Client: The target is septicolysin: MKLAEALQERADLNRNIEQLKNRLSSNALVQEGEQPVECPENLKQELDASISRLSYLIARINRTNCQTVVEGQTLTELIAQKDALSLKLHVYRDVVYAGSQISYRARNTEIKIRSAFSVADWQKEIDRMSKELRRLDNRLQESNWKTDLVE

The starting minibinder is: SNSAKWGFNVEAIEDEDGRDYIYVKFKDQDAAYVISALEEMLPGFRFEKEREGDFIIVRAYEEN

This is the structural model for those sequences.
């Protein structure tokens, strides 16, 4: 199977396990004299099978990411770079927005306030990083579809 | 606000005296990165730091 397919199945399993946990919890304790809507033994069997499959996929995805090299870097390294850049962008965007709100209010007063904070300069850096993040994500998506899962 | 993935919020706040500050709340585990980024982006700002459980609050005031 392709790495992209394994990543999608892992995401599906995480959602399905959460649903099974909730369904098992709802059916494990019922009032005396009542029967559960769903059989708890069947729900547990499905949950155990799903967890076993998830364990397999986590291990094989991690192994594949560590062994696959794109332009001199492993997929693990590229994913870490994507996550770090995404964090940096969120911090920069939020701070620039907050700083712009303060700058706007200052212009509505009689007092001329000189700000060391340049919205325009940081917006240019944000735009550059946004393009870099999009390029990196596109490289990762392409590699995920081209790479076979190490099974 | 918009950084739920990272568990932090950034807001522009006006206090009771009309003084503006940037409010930043983040997880203690992220403090080294977030404070470093604030120092880079907000040169000449004074930071007042406060701990709130597993979070740190920074109030950044422009010095003039």
């Amino acid at each position: 199977m392709k790495l992209a397919e394994a990543l999608q199945e892992r995401a599906d399993l995480n959602r399905n396990i959460e649903q099974l946990k909730n369904r098992l919890s709802s059916n494990a304790l019922v009032q005396e004299g009542e029967q559960p809507v769903e059989c708890p033994e069947n729900l547990k069997q499905e949950l155990d099978a799903s967890i076993s499959r998830l364990s397999y996929l986590i291990a094989r995805i991690n192994r594949t990411n560590c062994q696959t090299v794109v332009e001199g870097q492993t997929l693990t390294e590229l994913i870490a770079q994507k996550d770090a850049l995404s964090l940096k962008l969120h911090v920069y965007r939020d701070v620039v927005y907050a700083g712009s709100q303060i700058s706007y209010r200052a212009r509505n007063t009689e007092i001329k306030i000189r700000s060391a904070f340049s919205v325009a300069d940081w917006q240019k850096e944000i735009d550059r990083m946004s393009k870099e993040l999009r390029r990196l994500d596109n490289r990762l998506q392409e590699s995920n579809w081209k790479t076979d899962l190490v099974e | 606000s918009n950084s739920a993935k990272w568990g932090f919020n950034v807001e522009a706040i006006e206090d009771e005296d009309g003084r503006d500050y940037i409010y930043v709340k983040f997880k203690d585990q992220d403090a080294a990165y977030v404070i470093s980024a604030l120092e880079e982006m907000l040169p000449g700002f004074r930071f007042e730091k406060e701990r709130e459980g597993d979070f740190i609050i920074v109030r950044a005031y422009e010095e003039n």

Consultant: Every structure and binding effect discussed here is a computational prediction, not a measurement.

Client: Binder loop residue L42 rests against target V95 and F117. Would L42F be a gain or a loss for binding?

Consultant: A large predicted loss, so the start remains the baseline. The binder no longer has a reliable placement, perhaps because the rigid ring is too bulky for leucine's space.

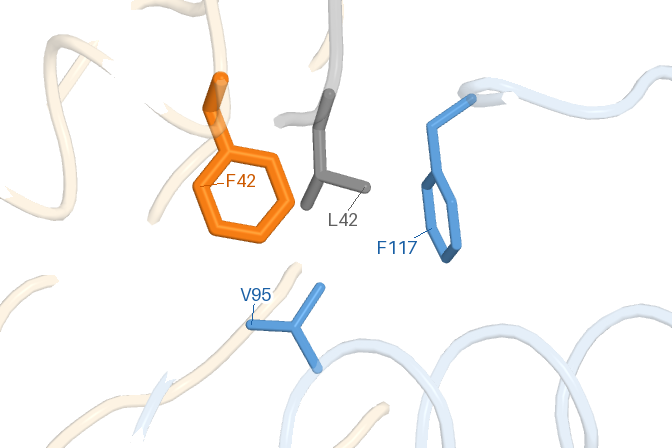
L42F beside target V95 and F117, with the old side chain gray, the new one orange and target residues blue. The close-ups each come from a single predicted structure, whose polar contacts are dashed; the text follows the consensus of the predictions, so the two can differ.

Client: On the binder's first strand, E14 grazes target R105, while E40 in its second helix hydrogen-bonds to target Y92 and contacts W122. Does binding rise after E14K with E40F?

Consultant: No, it is predicted to fall, and the docking becomes uncertain. Phenylalanine cannot keep that hydrogen bond, and lysine may repel R105, but either replacement could be responsible.

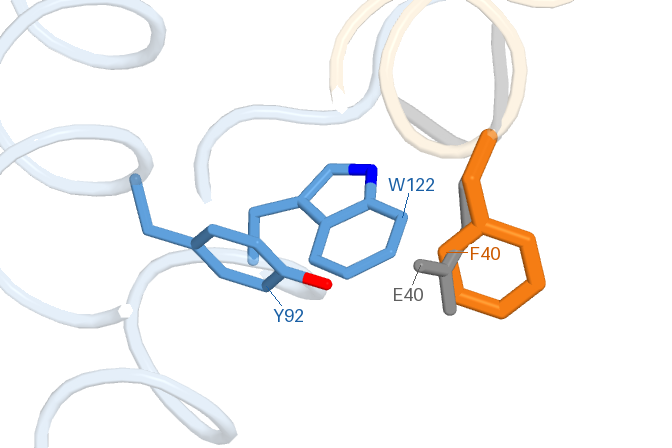
E40F laid onto the baseline's pose, near target Y92 and W122.

Client: Binder I22, on the second strand, lies against target A98 and I102. What does I22A mean for target engagement?

Consultant: Much weaker predicted engagement, with no convincing bound arrangement. Alanine probably leaves a gap over this nonpolar patch.

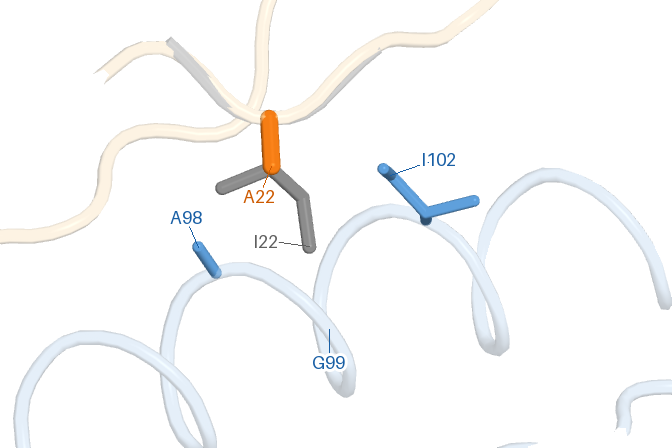
I22A overlaid on the baseline's pose, with target A98, G99 and I102.

Client: In the binder's second helix, A31 has no lasting target contact, while E40 meets target Y92 and W122. If the binder carried A31E and E40Q, would binding get stronger?

Consultant: No, it is expected to weaken, and no dependable pose emerges. Glutamine can still hydrogen-bond, so E40's charge may matter, though the new charge at position 31 could also be the cause.

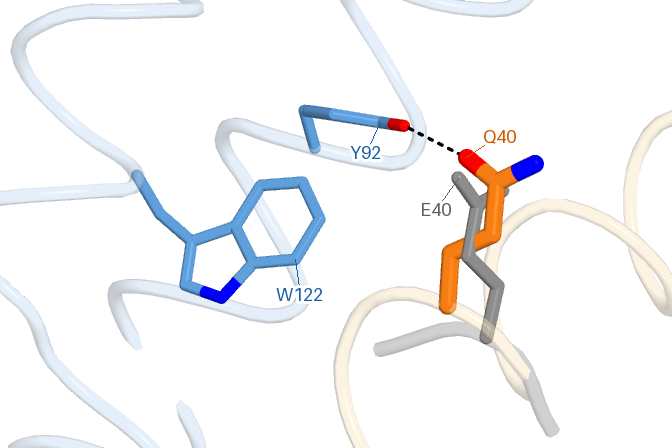
E40Q beside target Y92 and W122.

Client: Binder E11, on the first strand, only brushes target A98. Is E11V a gain or a loss?

Consultant: A large computed loss, leaving the binder's position unresolved. So faint a contact does not explain it.

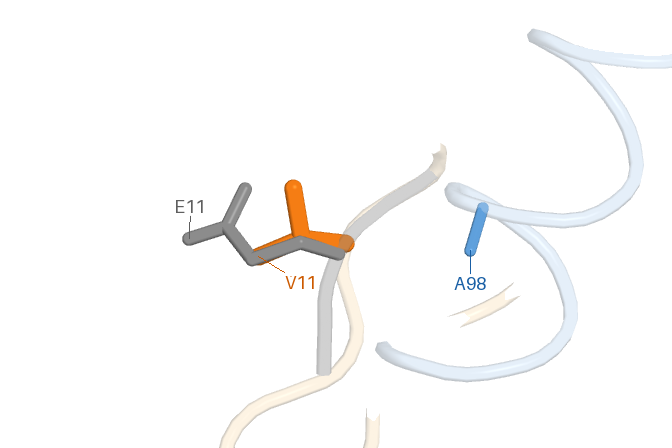
E11V placed on the baseline's pose, near target A98.

Client: M41, in the binder's second helix, nestles among target Y92, V95 and W122. Does binding rise after M41T?

Consultant: No, predicted binding stays flat, and the baseline keeps methionine. Threonine retains Y92 and W122, while binder L38 takes up V95, which may compensate for the shorter side chain.

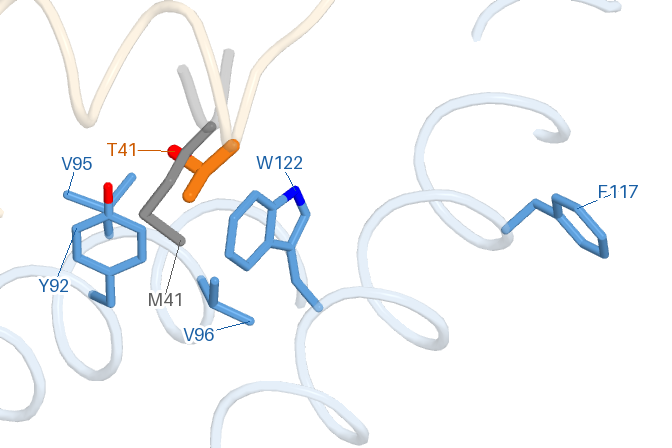
M41T among target Y92, V95, V96, F117 and W122.

Client: Binder loop residue F8 leans on target V91. What consequence do you predict for F8L?

Consultant: Much stronger engagement is predicted, and this becomes the baseline. L8 contacts target H90 as well as V91, although binder Y33 loses target L87. A smaller, more flexible side chain probably fits against the target helix better than the ring.

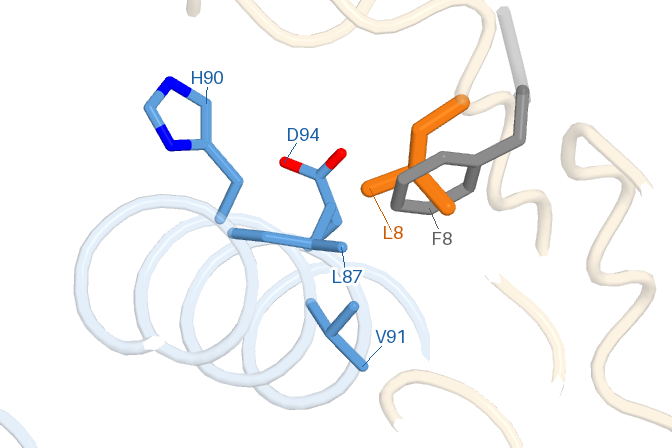
F8L with target L87, H90, V91 and D94.

Client: If this baseline carried L42V, at the loop position touching target V95 and F117, would binding get stronger?

Consultant: No, modelled binding weakens instead. V42 makes no sustained target contact, though binder Y33 regains target L87. Valine seems too short and phenylalanine too large, suggesting a narrow size preference.

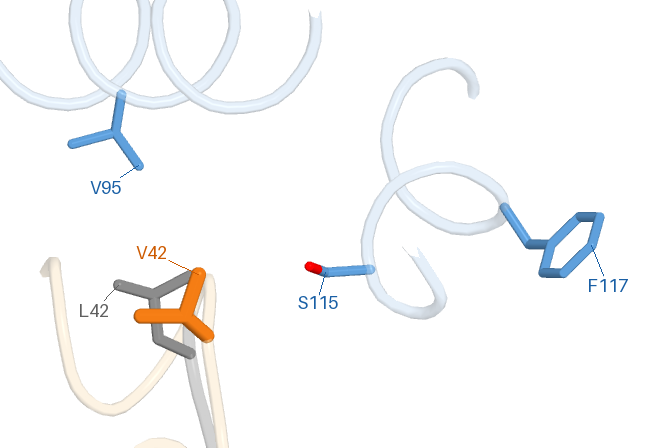
L42V near target V95, S115 and F117.

Client: D20, on the binder's second strand, contacts target I102 and forms a salt bridge with R105. E62, on its fourth strand, skims target I113, R114 and A116. Are D20E and E62N together a gain or a loss?

Consultant: A predicted loss. E20 keeps both interactions and the backbone of binder A12 gains a hydrogen bond to R105, but N62 has no steady partner. The longer acid may cost more to hold still, or E62's light contacts may matter; this round cannot separate them.

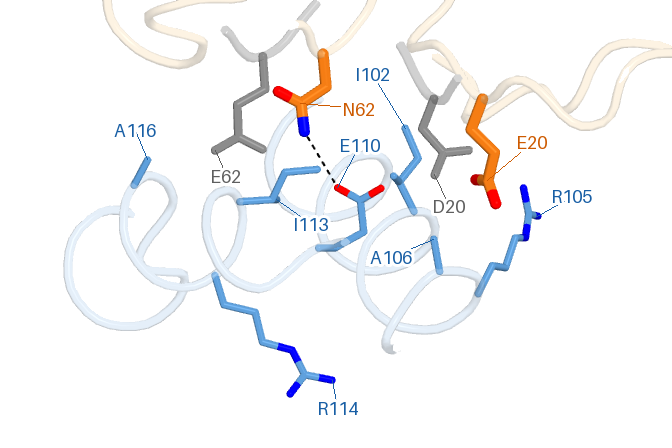
D20E and E62N with target I102, R105, I113, R114 and A116.

Client: L38, in the binder's second helix, lightly touches target V91 and V95. Does binding rise after L38I?

Consultant: No, it falls in the prediction. I38 has the same light contacts and binder Y33 regains target L87, so contacts offer little explanation. Branching next to the backbone may suit this helix less well.

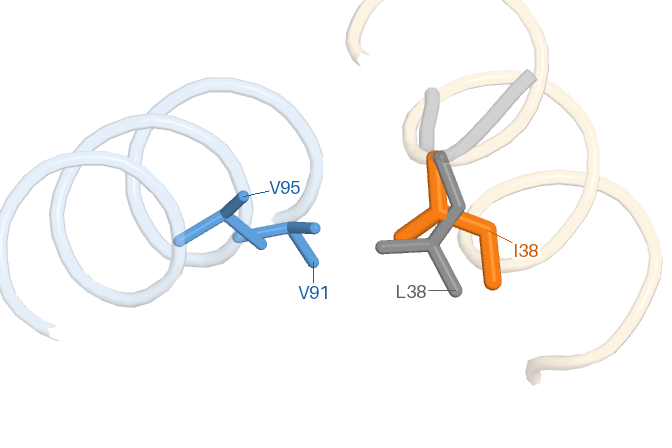
L38I facing target V91 and V95.

Client: In the baseline, binder M41 contacts target Y92, V95 and W122, and its backbone hydrogen-bonds to W122. What follows from M41Y?

Consultant: Far weaker computed engagement. Y41 keeps Y92 and reaches target M129 but gives up V95 and W122. Binder A37 gains target K88, while hydrogen bonds from binder S3 to target D94 and binder E40 to target Y92 disappear. Since the smaller threonine is tolerated, the ring's bulk probably shifts the helix.

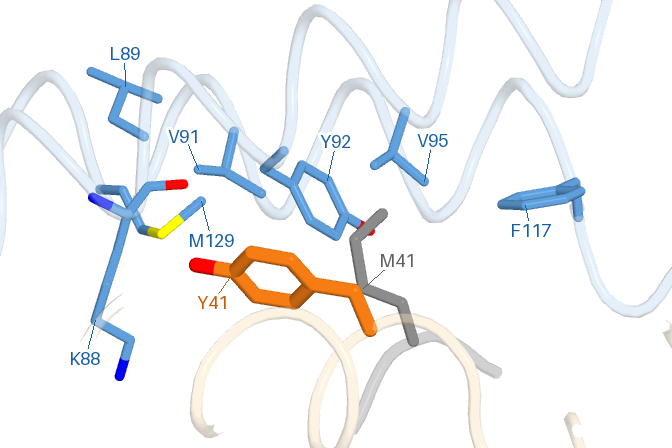
M41Y among target K88, Y92, V95, F117 and M129.

Client: I13, on the binder's first strand, just reaches target R105. Would I13D make binding stronger?

Consultant: No, it is expected to stay about the same, so I13 remains. Aspartate also only grazes R105; an opposite charge nearby apparently adds little without forming a salt bridge.

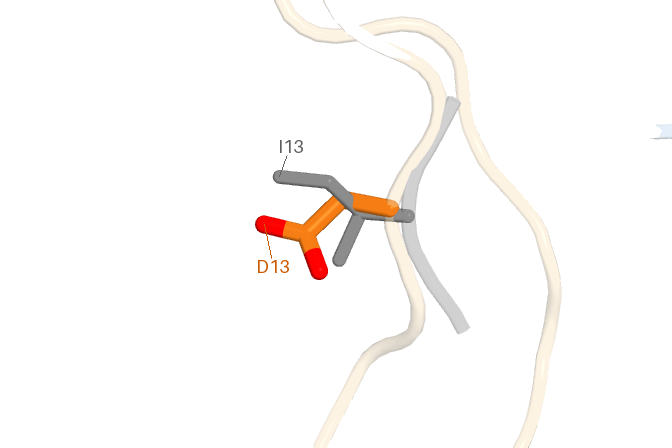
I13D, with no target residue close enough to draw.

Client: V10, on the binder's first strand, sits against target D94 and V95, while binder E62 brushes target I113, R114 and A116. Would V10L with E62Y be a gain or a loss?

Consultant: A large predicted loss. L10 keeps the same partners and Y62 settles against target K112, I113 and A116, but binder S3 loses its hydrogen bond to D94. Leucine may crowd the target helix, or removing E62's charge may hurt; neither is tested alone.

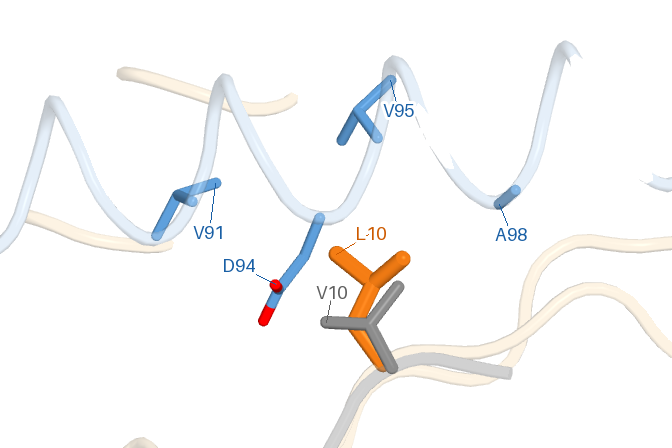
V10L beside target V91, D94, V95 and A98.

Client: In the baseline, binder I22 makes glancing contact with target V95, A98, G99 and I102. Does binding rise after I22R?

Consultant: No, modelled binding falls sharply, without a trustworthy docking position. A long, charged side chain probably finds neither room nor a partner on this nonpolar surface.

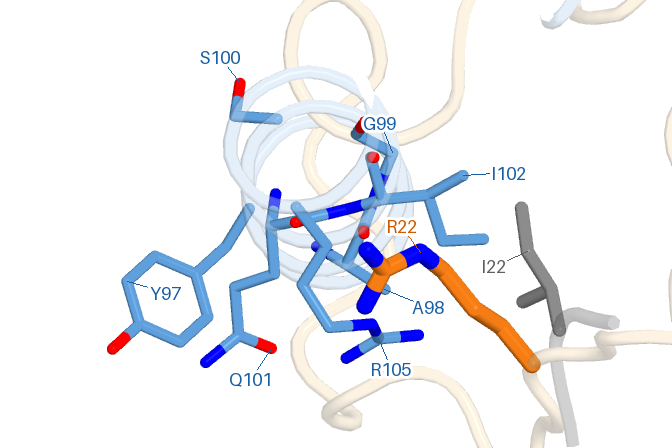
I22R superimposed on the baseline's pose, near target A98, G99, Q101, I102 and R105.

Client: With binder I22 over that patch and I13 at the edge of target R105, what do you predict for I13A with I22L?

Consultant: Probably no change in predicted engagement, and neither is kept. A13 still grazes R105. L22 presses against target A98, I102 and F117, while binder L42 loses target V95, possibly an even trade. Position 22 seems to need a medium-sized hydrophobic residue, which neither alanine nor arginine supplies.

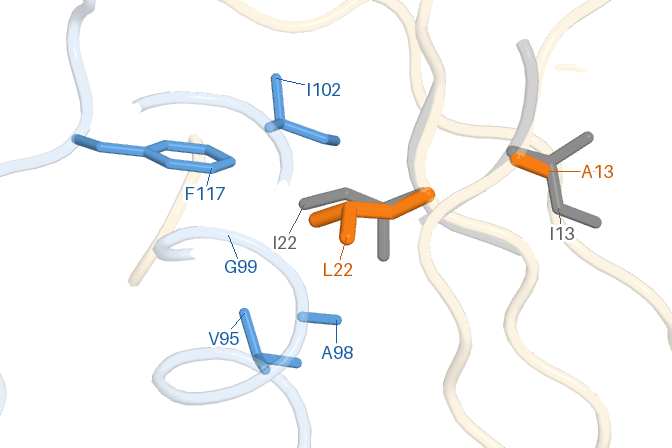
I22L and I13A with target V95, A98, G99, I102 and F117.

Client: Binder loop residue D30 contacts target L87, and Y33, in the binder's second helix, contacts target A84. With D30Y and Y33I, would binding get stronger?

Consultant: Yes, it is predicted to strengthen, and both replacements join the baseline. Y30 stays on L87, while I33 spans target A84, L87 and K88. An aromatic ring should suit leucine better than an acid does, and isoleucine may fit more snugly, but the credit belongs to the pair.

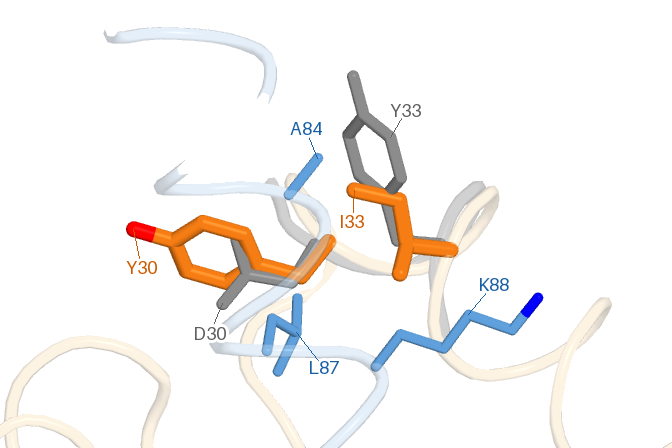
Y33I and D30Y against target A84, L87 and K88.

Client: Which design ranks highest overall?

Consultant: The one carrying F8L, D30Y and Y33I, predicted to bind far better than the start: SNSAKWGLNVEAIEDEDGRDYIYVKFKDQYAAIVISALEEMLPGFRFEKEREGDFIIVRAYEEN

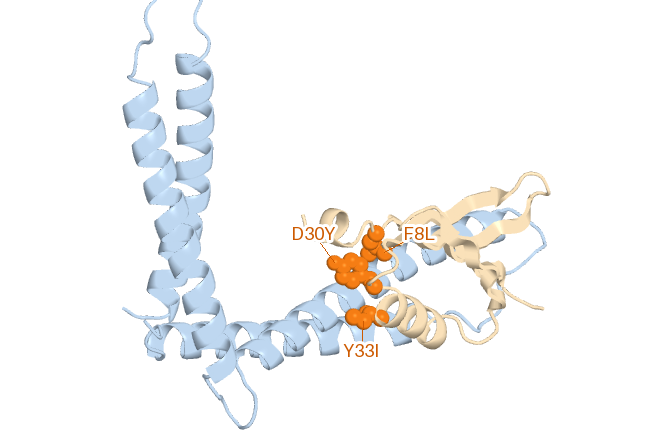
The final complex, with the target pale blue, the binder pale orange and the side chains changed by F8L, D30Y and Y33I as orange spheres.

Client: What does this target want from a binder?

Consultant: The predictions favor closely fitted hydrophobic side chains along the target's helical face. Binder W6 and L8 cover target H90 and its neighbors, with leucine much preferred to phenylalanine at 8. Binder Y30, I33 and V34 gather around target L87, while V10, A12 and I22 follow the target from D94 to I102. Position 22 suits isoleucine or apparently leucine, 41 takes methionine or threonine against target Y92 and W122, and 42 favors leucine against target V95 and F117.

Around that core, they favor keeping the binder's acids: D20 for target R105, E40 for target K88 and Y92, and E62 beside target R114, though these are only altered in paired replacements. E11 is also worth keeping, for reasons the contacts leave open. They argue against aromatic rings at 41 and 42, shortening 22 or 42, arginine at 22, isoleucine at 38, and pairing V10L with E62Y.